# Side-chain requirements for an antibody Fv against a YlxR domain

The site considered here, on a YlxR domain-containing protein, posed a problem of mixed chemistry. Its helices, strands and loops presented acidic side chains, lysines and small polar groups among scattered nonpolar ones, so a binder had to bury surface while replacing the hydrogen bonds of displaced water. All structures and binding effects described here were predicted by computation, and none was measured.

Target sequence: MKKKKKVPERKCVITNEMKPKKDLIRIVRNKEGEVFVDETGKKNGRGAYLSKDKSVIEQARKTGILNKTLNAEISPTIYDELEALVEGD

Starting Fv: VH: EVQLVESGGGLVQPGGSLRLSCAASGYVFEYFNIHWVRQAPGKGLEWVARVDPLRGKTSYNQKFKGRFTLSVDNSKNTAYLQMNSLRAEDTAVYYCARGWLDWWGQGTLVTVSS VL: DIQMTQSPSSLSASVGDRVTITCRSSQSVITKEGRNRLHWYQQKPGKAPKLLIYTANRLASGVPSRFSGSGSGTDFTLTISSLQPEDFATYFCSQDYKGLITFGQGTKVEIK

Modelled complex:
């Protein structure tokens, strides 16, 4: 019987799939209400996660799910940054 | 596709009232702010107000606070701008716009004239 | 409120010219994360404004590469590198730094 691996996992807000945090990109809203991409995973604030996948990022841009999740109006620049992070693959 | 359709404009006398509507479609209405922006004939753009439809939070250009009230009906995917105590200088095309002002309706004309 | 001042108010230029429009805010519009909350819009007669450039220097979808934006803090520039007949329009800058939105007074670009 294979024992459950204790790897930190989070849910992608688009796919609703649980993935290891290393396979996700974190977007955070800080206490000042500013939203930014958190490549370290350690920035303070309310976070949401997306799969490192171009189609997932485009769905997030289109639907506005991050606006709901982070209680903020997400800048188009955030989506440009997210796309750049996966484009390098 | 995202669509915003304004209605309710027309001719009104000074001191009168008018309610504008912004009917939205093609997206999840509650996930994006709705703004009203106006433009007097031959003039520039002037931001009026914004509402967060999910939370009901409103913000106003102080120039209009007390005379104009922005509200939403989420069951109808519609935002409303109630305009009271209208003056001649309120004559303008009134646009609704979504989010980062990246989607705009075609506007509705309000004429305030005696 | 943050005042936005555009210069010039109008200009006339020929097809192929380089056109420069400036926008100055009465206070800095750069966030702590380094984003300029400054945007540019194009408006043609009888039409709603169209987002042209966001966050000072990012082209909106479908906007030709002859358009560019630059600047930071309080001083911003919209440039059209080679003016085309379809660029005849009025251009507005806007800021949304503190959640309240103000527009510049506009710059009307006319073809000579």
């Amino acid at each position: 019987m294979k024992k459950k691996k204790k790897v930190p996992e989070r849910k992608c807000v688009i796919t609703n799939e649980m993935k290891p945090k290393k396979d996700l990109i974190r977007i955070v809203r800080n206490k000042e209400g500013e939203v930014f991409v958190d490549e370290t995973g350690k920035k303070n604030g309310r976070g949401a996660y997306l799969s490192k996948d171009k189609s997932v990022i485009e769905q997030a841009r289109k639907t506005g799910i991050l606006n709901k999740t982070l209680n903020a109006e997400i800048s188009p620049t955030i989506y440009d940054e997210l796309e750049a992070l996966v484009e390098g693959d | 596709e995202v669509q915003l359709v304004e209605s309710g404009g027309g001719l009104v006398q000074p001191g009168g009232s008018l309610r504008l509507s912004c009917a939205a479609s093609g997206y999840v209405f509650e996930y994006f702010n709705i703004h009203w922006v106006r433009q007097a004939p031959g003039k520039g753009l002037e931001w009026v107000a914004r509402v967060d439809p999910l939370r009901g939070k409103t913000s106003y250009n102080q120039k209009f606070k007390g005379r104009f009230t922005l509200s939403v009906d989420n069951s109808k995917n519609t935002a409303y701008l109630q305009m009271n105590s209208l003056r001649a200088e309120d004559t303008a095309v009134y646009y609704c716009a979504r989010g980062w002002l990246d989607w705009w309706g075609q506007g509705t004309l309000v004429t305030v004239s005696s | 409120d943050i005042q936005m001042t555009q210069s010039p108010s109008s200009l006339s230029a020929s097809v192929g010219d380089r056109v420069t429009i400036t926008c100055r805010s009465s206070q800095s519009v750069i966030t702590k994360e380094g984003r300029n909350r400054l945007h540019w819009y194009q408006q043609k007669p009888g039409k709603a404004p169209k987002l042209l450039i966001y966050t000072a220097n990012r082209l909106a979808s479908g906007v030709p590469s002859r358009f560019s934006g630059s600047g930071s803090g309080t001083d911003f520039t919209l440039t059209i590198s080679s003016l085309q007949p379809e660029d005849f329009a009025t251009y507005f800058c806007s800021q949304d730094y503190k959640g309240l939105i103000t527009f510049g007074q506009g710059t009307k670009v006319e073809i000579k």

Numbering is sequential along each chain. Binder residues carry the prefix VH or VL, and unprefixed residues belong to the target. Each mutant was made from the current lead and compared with it.

## The Glu73 loop and its flanking helices

The first mutant combined VH Asn33Ala with VL Ala60Gln. The asparagine, in CDR-H1, had packed against Glu73 and hydrogen-bonded to it through side chain and backbone, while VL Ala60 had no stable contact. The mutant scored above the starting design and became the current lead. VH Ala33 kept only the backbone bond and VL Gln60 stayed unengaged, suggesting that the amide was dispensable, although the contacts did not explain the gain.

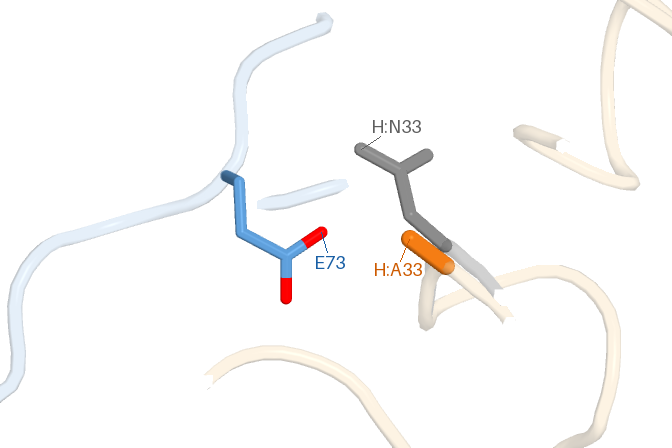
VH Asn33Ala beside Glu73, with the old side chain gray, the new one orange and the target blue. Throughout, dashed lines are the polar contacts of just the one model drawn; the text goes by what most predictions agree on, which may be fewer bonds.

VL Arg35Trp and VL Tyr54Leu were introduced together. The arginine had engaged the Val35 backbone, Thr77 and, through a salt bridge, Glu81; the tyrosine had lain against Pro76 and hydrogen-bonded to Asp80. The pair was predicted to weaken binding. Tryptophan only grazed Val35 and Glu81, and leucine retained just Pro76, so lost polar bonds were the likely cost.

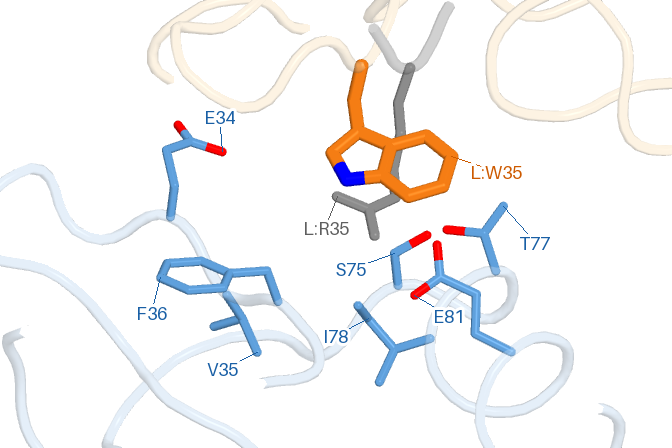
VL Arg35Trp with Val35, Thr77, Glu81 and their neighbours.

VH Phe32Leu and VH Gly99Ser replaced a ring resting on Thr63 and Gly64 and a glycine that scarcely reached Glu73. This mutant ranked far lower. Leucine contacted Pro76 instead, and serine hydrogen-bonded to Glu73, which apparently could not offset the lost aromatic packing and a broken salt bridge between VL Arg58 and Asp80.

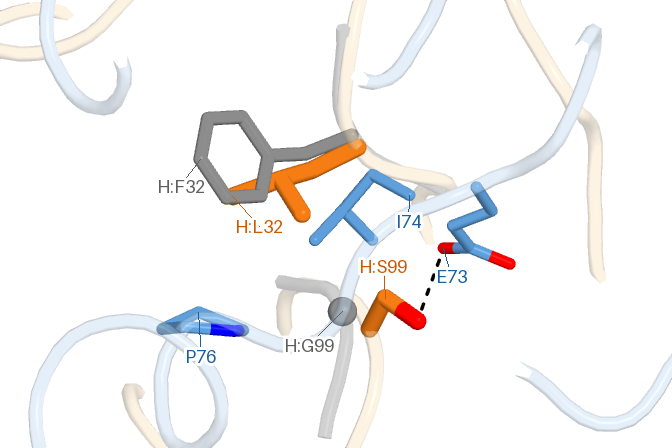
VH Phe32Leu and VH Gly99Ser near Glu73, Ile74 and Pro76, with the old binder overlaid on the new pose.

VH Gly99Pro and VL Thr31Asp altered residues in marginal contact with Glu73 and Glu34, respectively. The combination underperformed in silico. Proline packed against Glu73, but VH Ala33 lost its backbone bond to that residue and VH Trp100 its packing there, suggesting crowding. The aspartate found no stable partner.

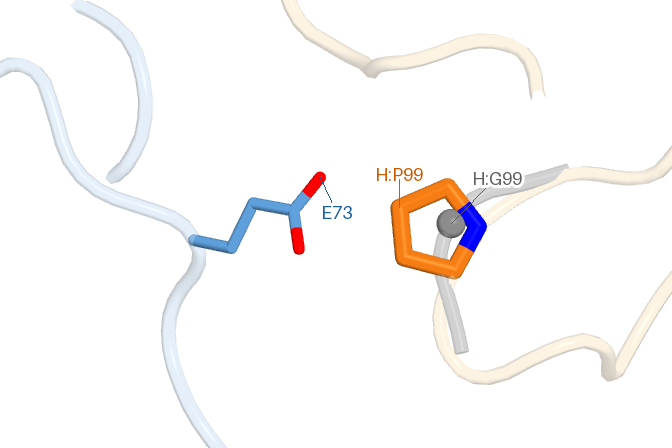
VH Gly99Pro beside Glu73.

VH Ala33Ile was paired with VL Arg35Lys. The alanine had bonded to Glu73 through its backbone, and the arginine had spanned Val35, Thr77 and Glu81. These mutations were expected to reduce affinity. Isoleucine added packing on Glu73, whereas lysine preserved only the Glu81 salt bridge, perhaps because an amine cannot reproduce the broad bonding edge of a guanidinium group.

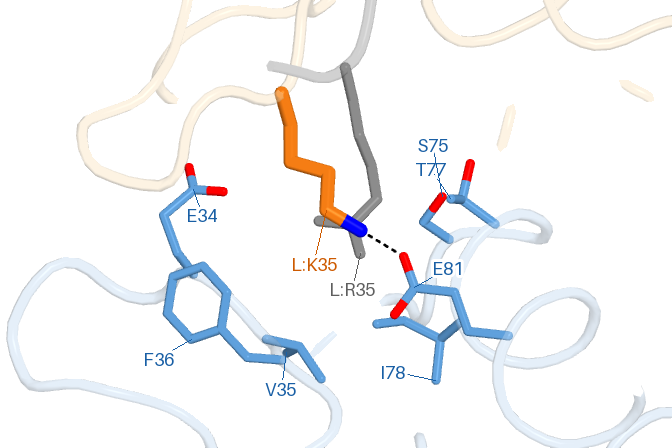
VL Arg35Lys among residues including Val35, Thr77 and Glu81.

## The Glu73–Thr77 segment and the surrounding rim

In CDR-H3, VH Trp100 had covered Glu73, Ile74, Ser75 and Pro76 and hydrogen-bonded to the Ile74 backbone, while VL Thr55 had bonded to Thr77. The mutant carrying VH Trp100Leu and VL Thr55Phe scored far below the current lead. Leucine reached only Glu73 and Ser75, and phenylalanine lay against Ser75 and Thr77. Reduced coverage and the missing hydrogen bonds probably both contributed.

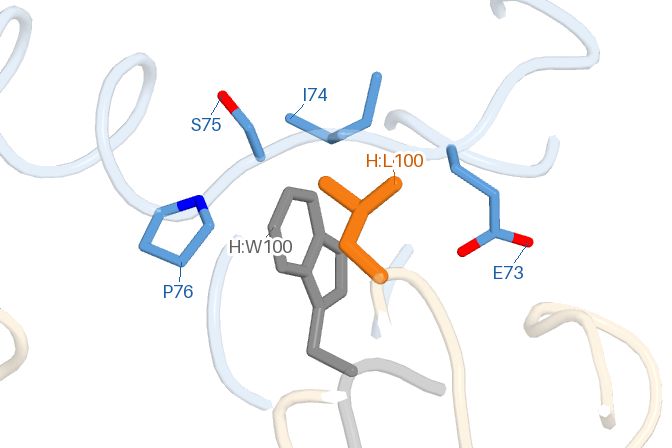
VH Trp100Leu against Glu73, Ile74, Ser75 and Pro76.

VH Tyr31Ile and VL Tyr54Lys exchanged two tyrosines, the first packed against Gly64, Ile65 and Lys68, the second engaging Pro76 and Asp80. The result ranked lower. Lysine formed a salt bridge with Asp80, but isoleucine, though keeping a backbone bond to Asn67, gave up Ile65 and Lys68. VH Phe32 also left Thr63 and Gly64, so a loosened CDR-H1 may have been responsible.

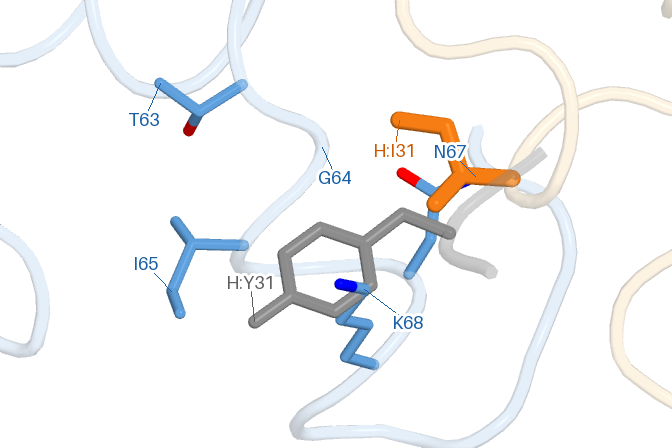
VH Tyr31Ile with Thr63, Gly64, Ile65, Asn67 and Lys68.

VH Trp100Lys alone replaced the indole lying along Glu73 to Pro76. It was predicted to weaken binding severely. The complex could not be modelled reliably, leaving only the inference that a flexible cation was a poor substitute for a broad ring.

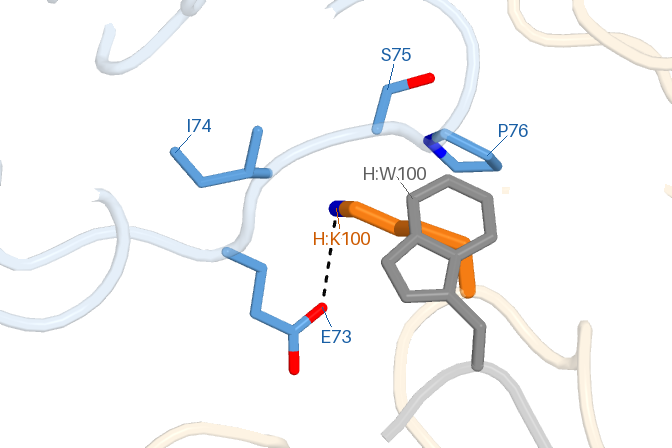
VH Trp100Lys with the segment from Glu73 to Pro76.

In CDR-L2, VL Thr55Phe and VL Arg58Tyr changed a hydrogen-bond partner of Thr77 and a salt-bridge partner of Asp80. The mutant underperformed in silico. Both rings settled on Thr77, and phenylalanine also met Ser75, but this packing seemingly did not repay the polar interactions it displaced.

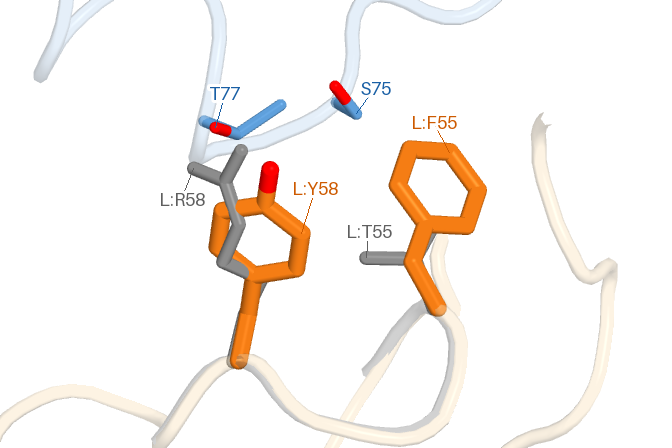
VL Thr55Phe and VL Arg58Tyr near Ser75 and Thr77, with the old binder overlaid on the new pose.

VH Arg55Leu changed a CDR-H2 residue that had rested against Asn71. A reduction in affinity was expected. Leucine hardly reached Asn71, suggesting that the longer, polar arginine better suited this amide.

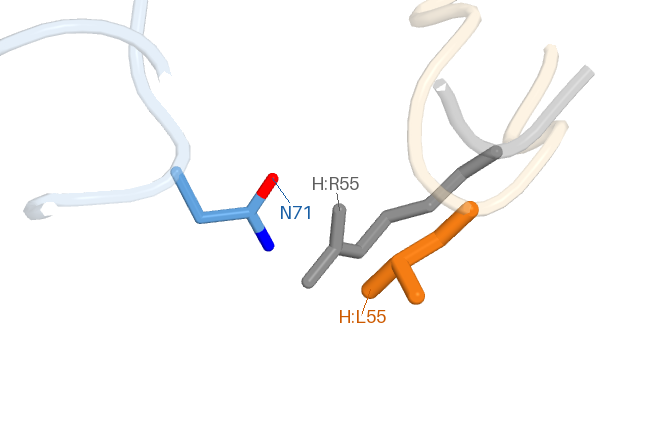
VH Arg55Leu beside Asn71.

## The Asn30–Glu34 turn and the surface around Pro76

VL Lys32Ser was combined with VL Asp96Asn. The lysine had only brushed Glu34, and the aspartate had no persistent contact. This mutant ranked higher and became the current lead. Serine lightly touched Asn30 and Glu34, while asparagine remained unengaged. Elsewhere, VL Tyr54 gained packing on Asp80 and VH Trp100 lost its bond to Ile74. These shifts gave no clear explanation, and neither mutation could be credited alone.

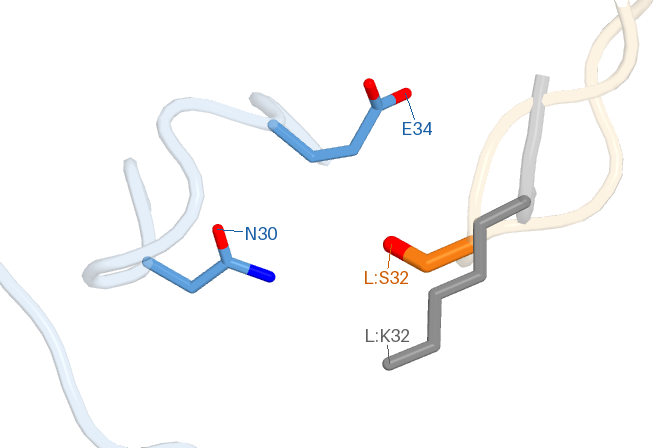
VL Lys32Ser near Asn30 and Glu34.

VH Trp100Val replaced a ring that still covered Glu73 to Pro76 and now bonded to the Glu73 backbone. It scored far below the current lead. Valine retained only Pro76, consistent with a need for an extended surface that leucine and lysine also lacked.

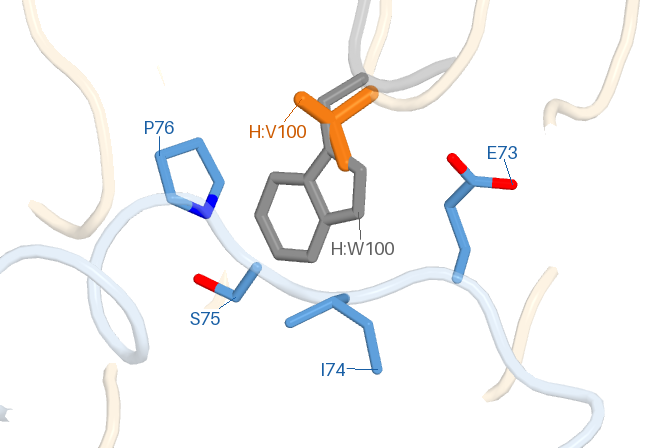
VH Trp100Val against Glu73, Ile74, Ser75 and Pro76.

VL Ser32Pro and VL Thr55Phe altered the serine near Asn30 and Glu34 and the threonine bonded to Thr77. Together they were predicted to weaken binding greatly. Proline made no lasting contact, phenylalanine again traded a hydrogen bond for packing, and VL Arg35 lost its salt bridge to Glu81. Either a constrained CDR-L1 or the bulky ring could have disturbed the fit.

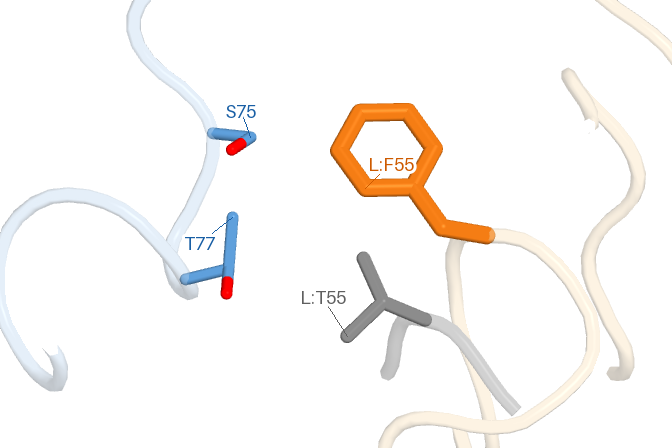
VL Thr55Phe beside Ser75 and Thr77.

## From the Thr63 helix to the Thr77 helix

VH Phe32Val changed only the ring seated on Thr63 and Gly64. A large loss of affinity was predicted. Valine merely skimmed Thr63, Gly64, Asn67 and Glu73. Because glycine leaves the backbone accessible, this patch probably suited a flat aromatic face better than a smaller aliphatic group.

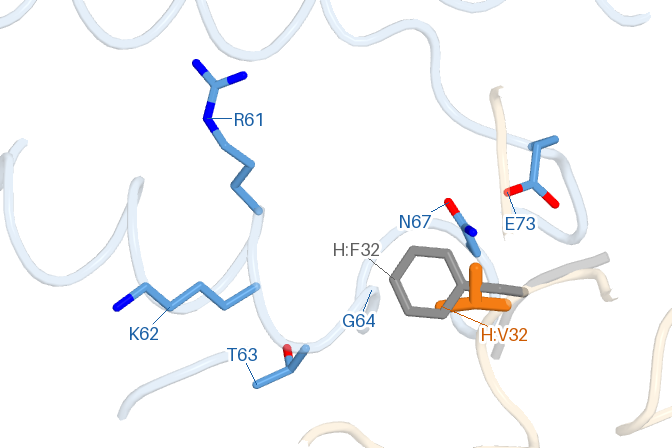
VH Phe32Val among residues including Thr63, Gly64, Asn67 and Glu73.

VH Phe32Ala and VH Leu54Val shortened that same phenylalanine and a leucine that had leaned on Lys68. The mutant ranked far lower. No dependable binding geometry emerged, so new contacts could not be assigned. Removal of the ring was a plausible cause, though the contribution of VH Leu54Val remained unresolved.

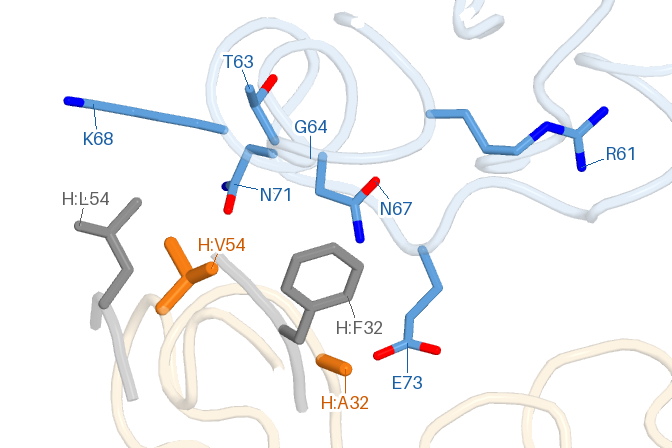
VH Phe32Ala and VH Leu54Val with Thr63, Gly64, Lys68 and nearby residues.

VH Gly99Val added a side chain where glycine had just reached Glu73. It scored below the current lead. Valine packed against Glu73 and VH Arg50 gained a salt bridge to it, yet the VH Ala33 backbone bond disappeared, as it had with proline. There appeared to be little room for a side chain here.

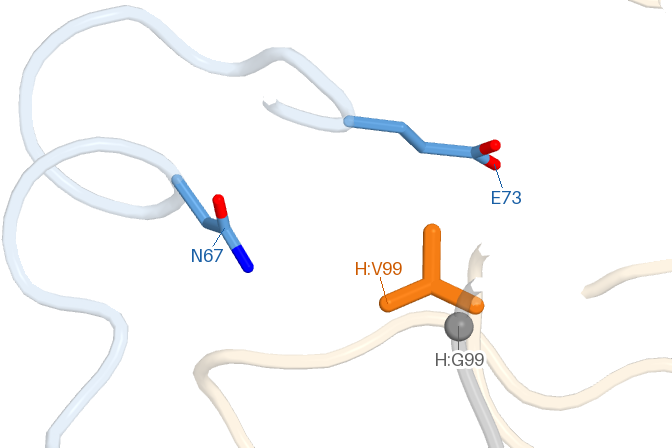
VH Gly99Val near Asn67 and Glu73.

VL Tyr54Asp replaced the framework tyrosine that had packed against Pro76 and Asp80 and hydrogen-bonded to the latter. The mutant outperformed the current lead in silico and was retained. Aspartate kept the Pro76 contact and hydrogen-bonded to Ser75 and to both the side chain and backbone of Thr77. A short carboxylate is well suited to the free amide groups at the start of a helix, which may explain the gain; neither leucine nor lysine had made these bonds.

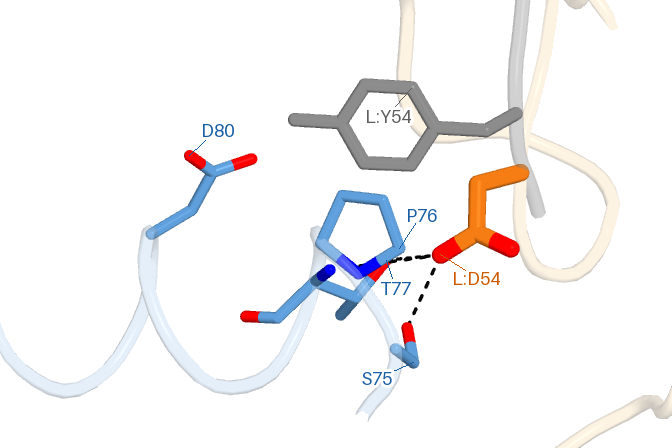
VL Tyr54Asp with Ser75, Pro76, Thr77 and Asp80.

## The interface as a whole

The best design carried VH Asn33Ala together with VL Lys32Ser, VL Tyr54Asp, VL Ala60Gln and VL Asp96Asn. It ranked far higher than the starting Fv, and its interface was predicted with confidence.

Final Fv: VH: EVQLVESGGGLVQPGGSLRLSCAASGYVFEYFAIHWVRQAPGKGLEWVARVDPLRGKTSYNQKFKGRFTLSVDNSKNTAYLQMNSLRAEDTAVYYCARGWLDWWGQGTLVTVSS VL: DIQMTQSPSSLSASVGDRVTITCRSSQSVITSEGRNRLHWYQQKPGKAPKLLIDTANRLQSGVPSRFSGSGSGTDFTLTISSLQPEDFATYFCSQNYKGLITFGQGTKVEIK

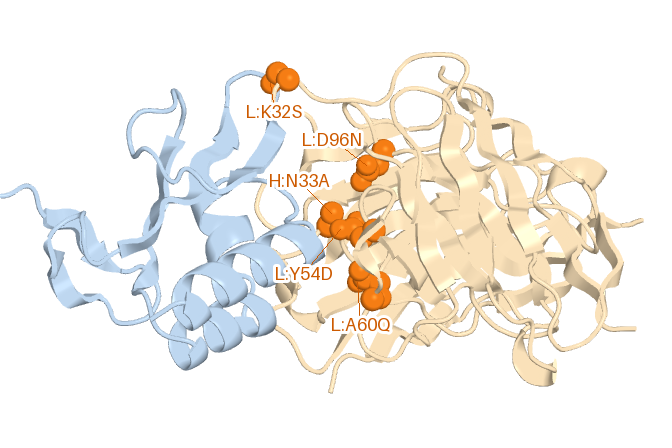
The final complex, with the target pale blue, the binder pale orange and side chains differing from the start as orange spheres.

The predictions favored aromatic packing from VH: tryptophan at VH 100 across Glu73 to Pro76, phenylalanine at VH 32 over Thr63 and Gly64 and, less certainly, tyrosine at VH 31. They also favored glycine at VH 99 and, on paired evidence, alanine at VH 33 beside Glu73, with arginine at VH 55 reaching Asn71.

From VL, the predictions favored polar complementarity, most clearly aspartate at VL 54 against Ser75 and Thr77. Paired mutations gave weaker support for keeping VL Arg35 opposite Glu81, VL Arg58 opposite Asp80 and the small VL Thr55, and for VL Ser32, which bonded to Asn30, Glu32 and Glu34 in the final model. The changes to avoid, on this computed evidence, were shrinking the VH aromatics, crowding Glu73, and exchanging the polar VL contacts for bulky rings.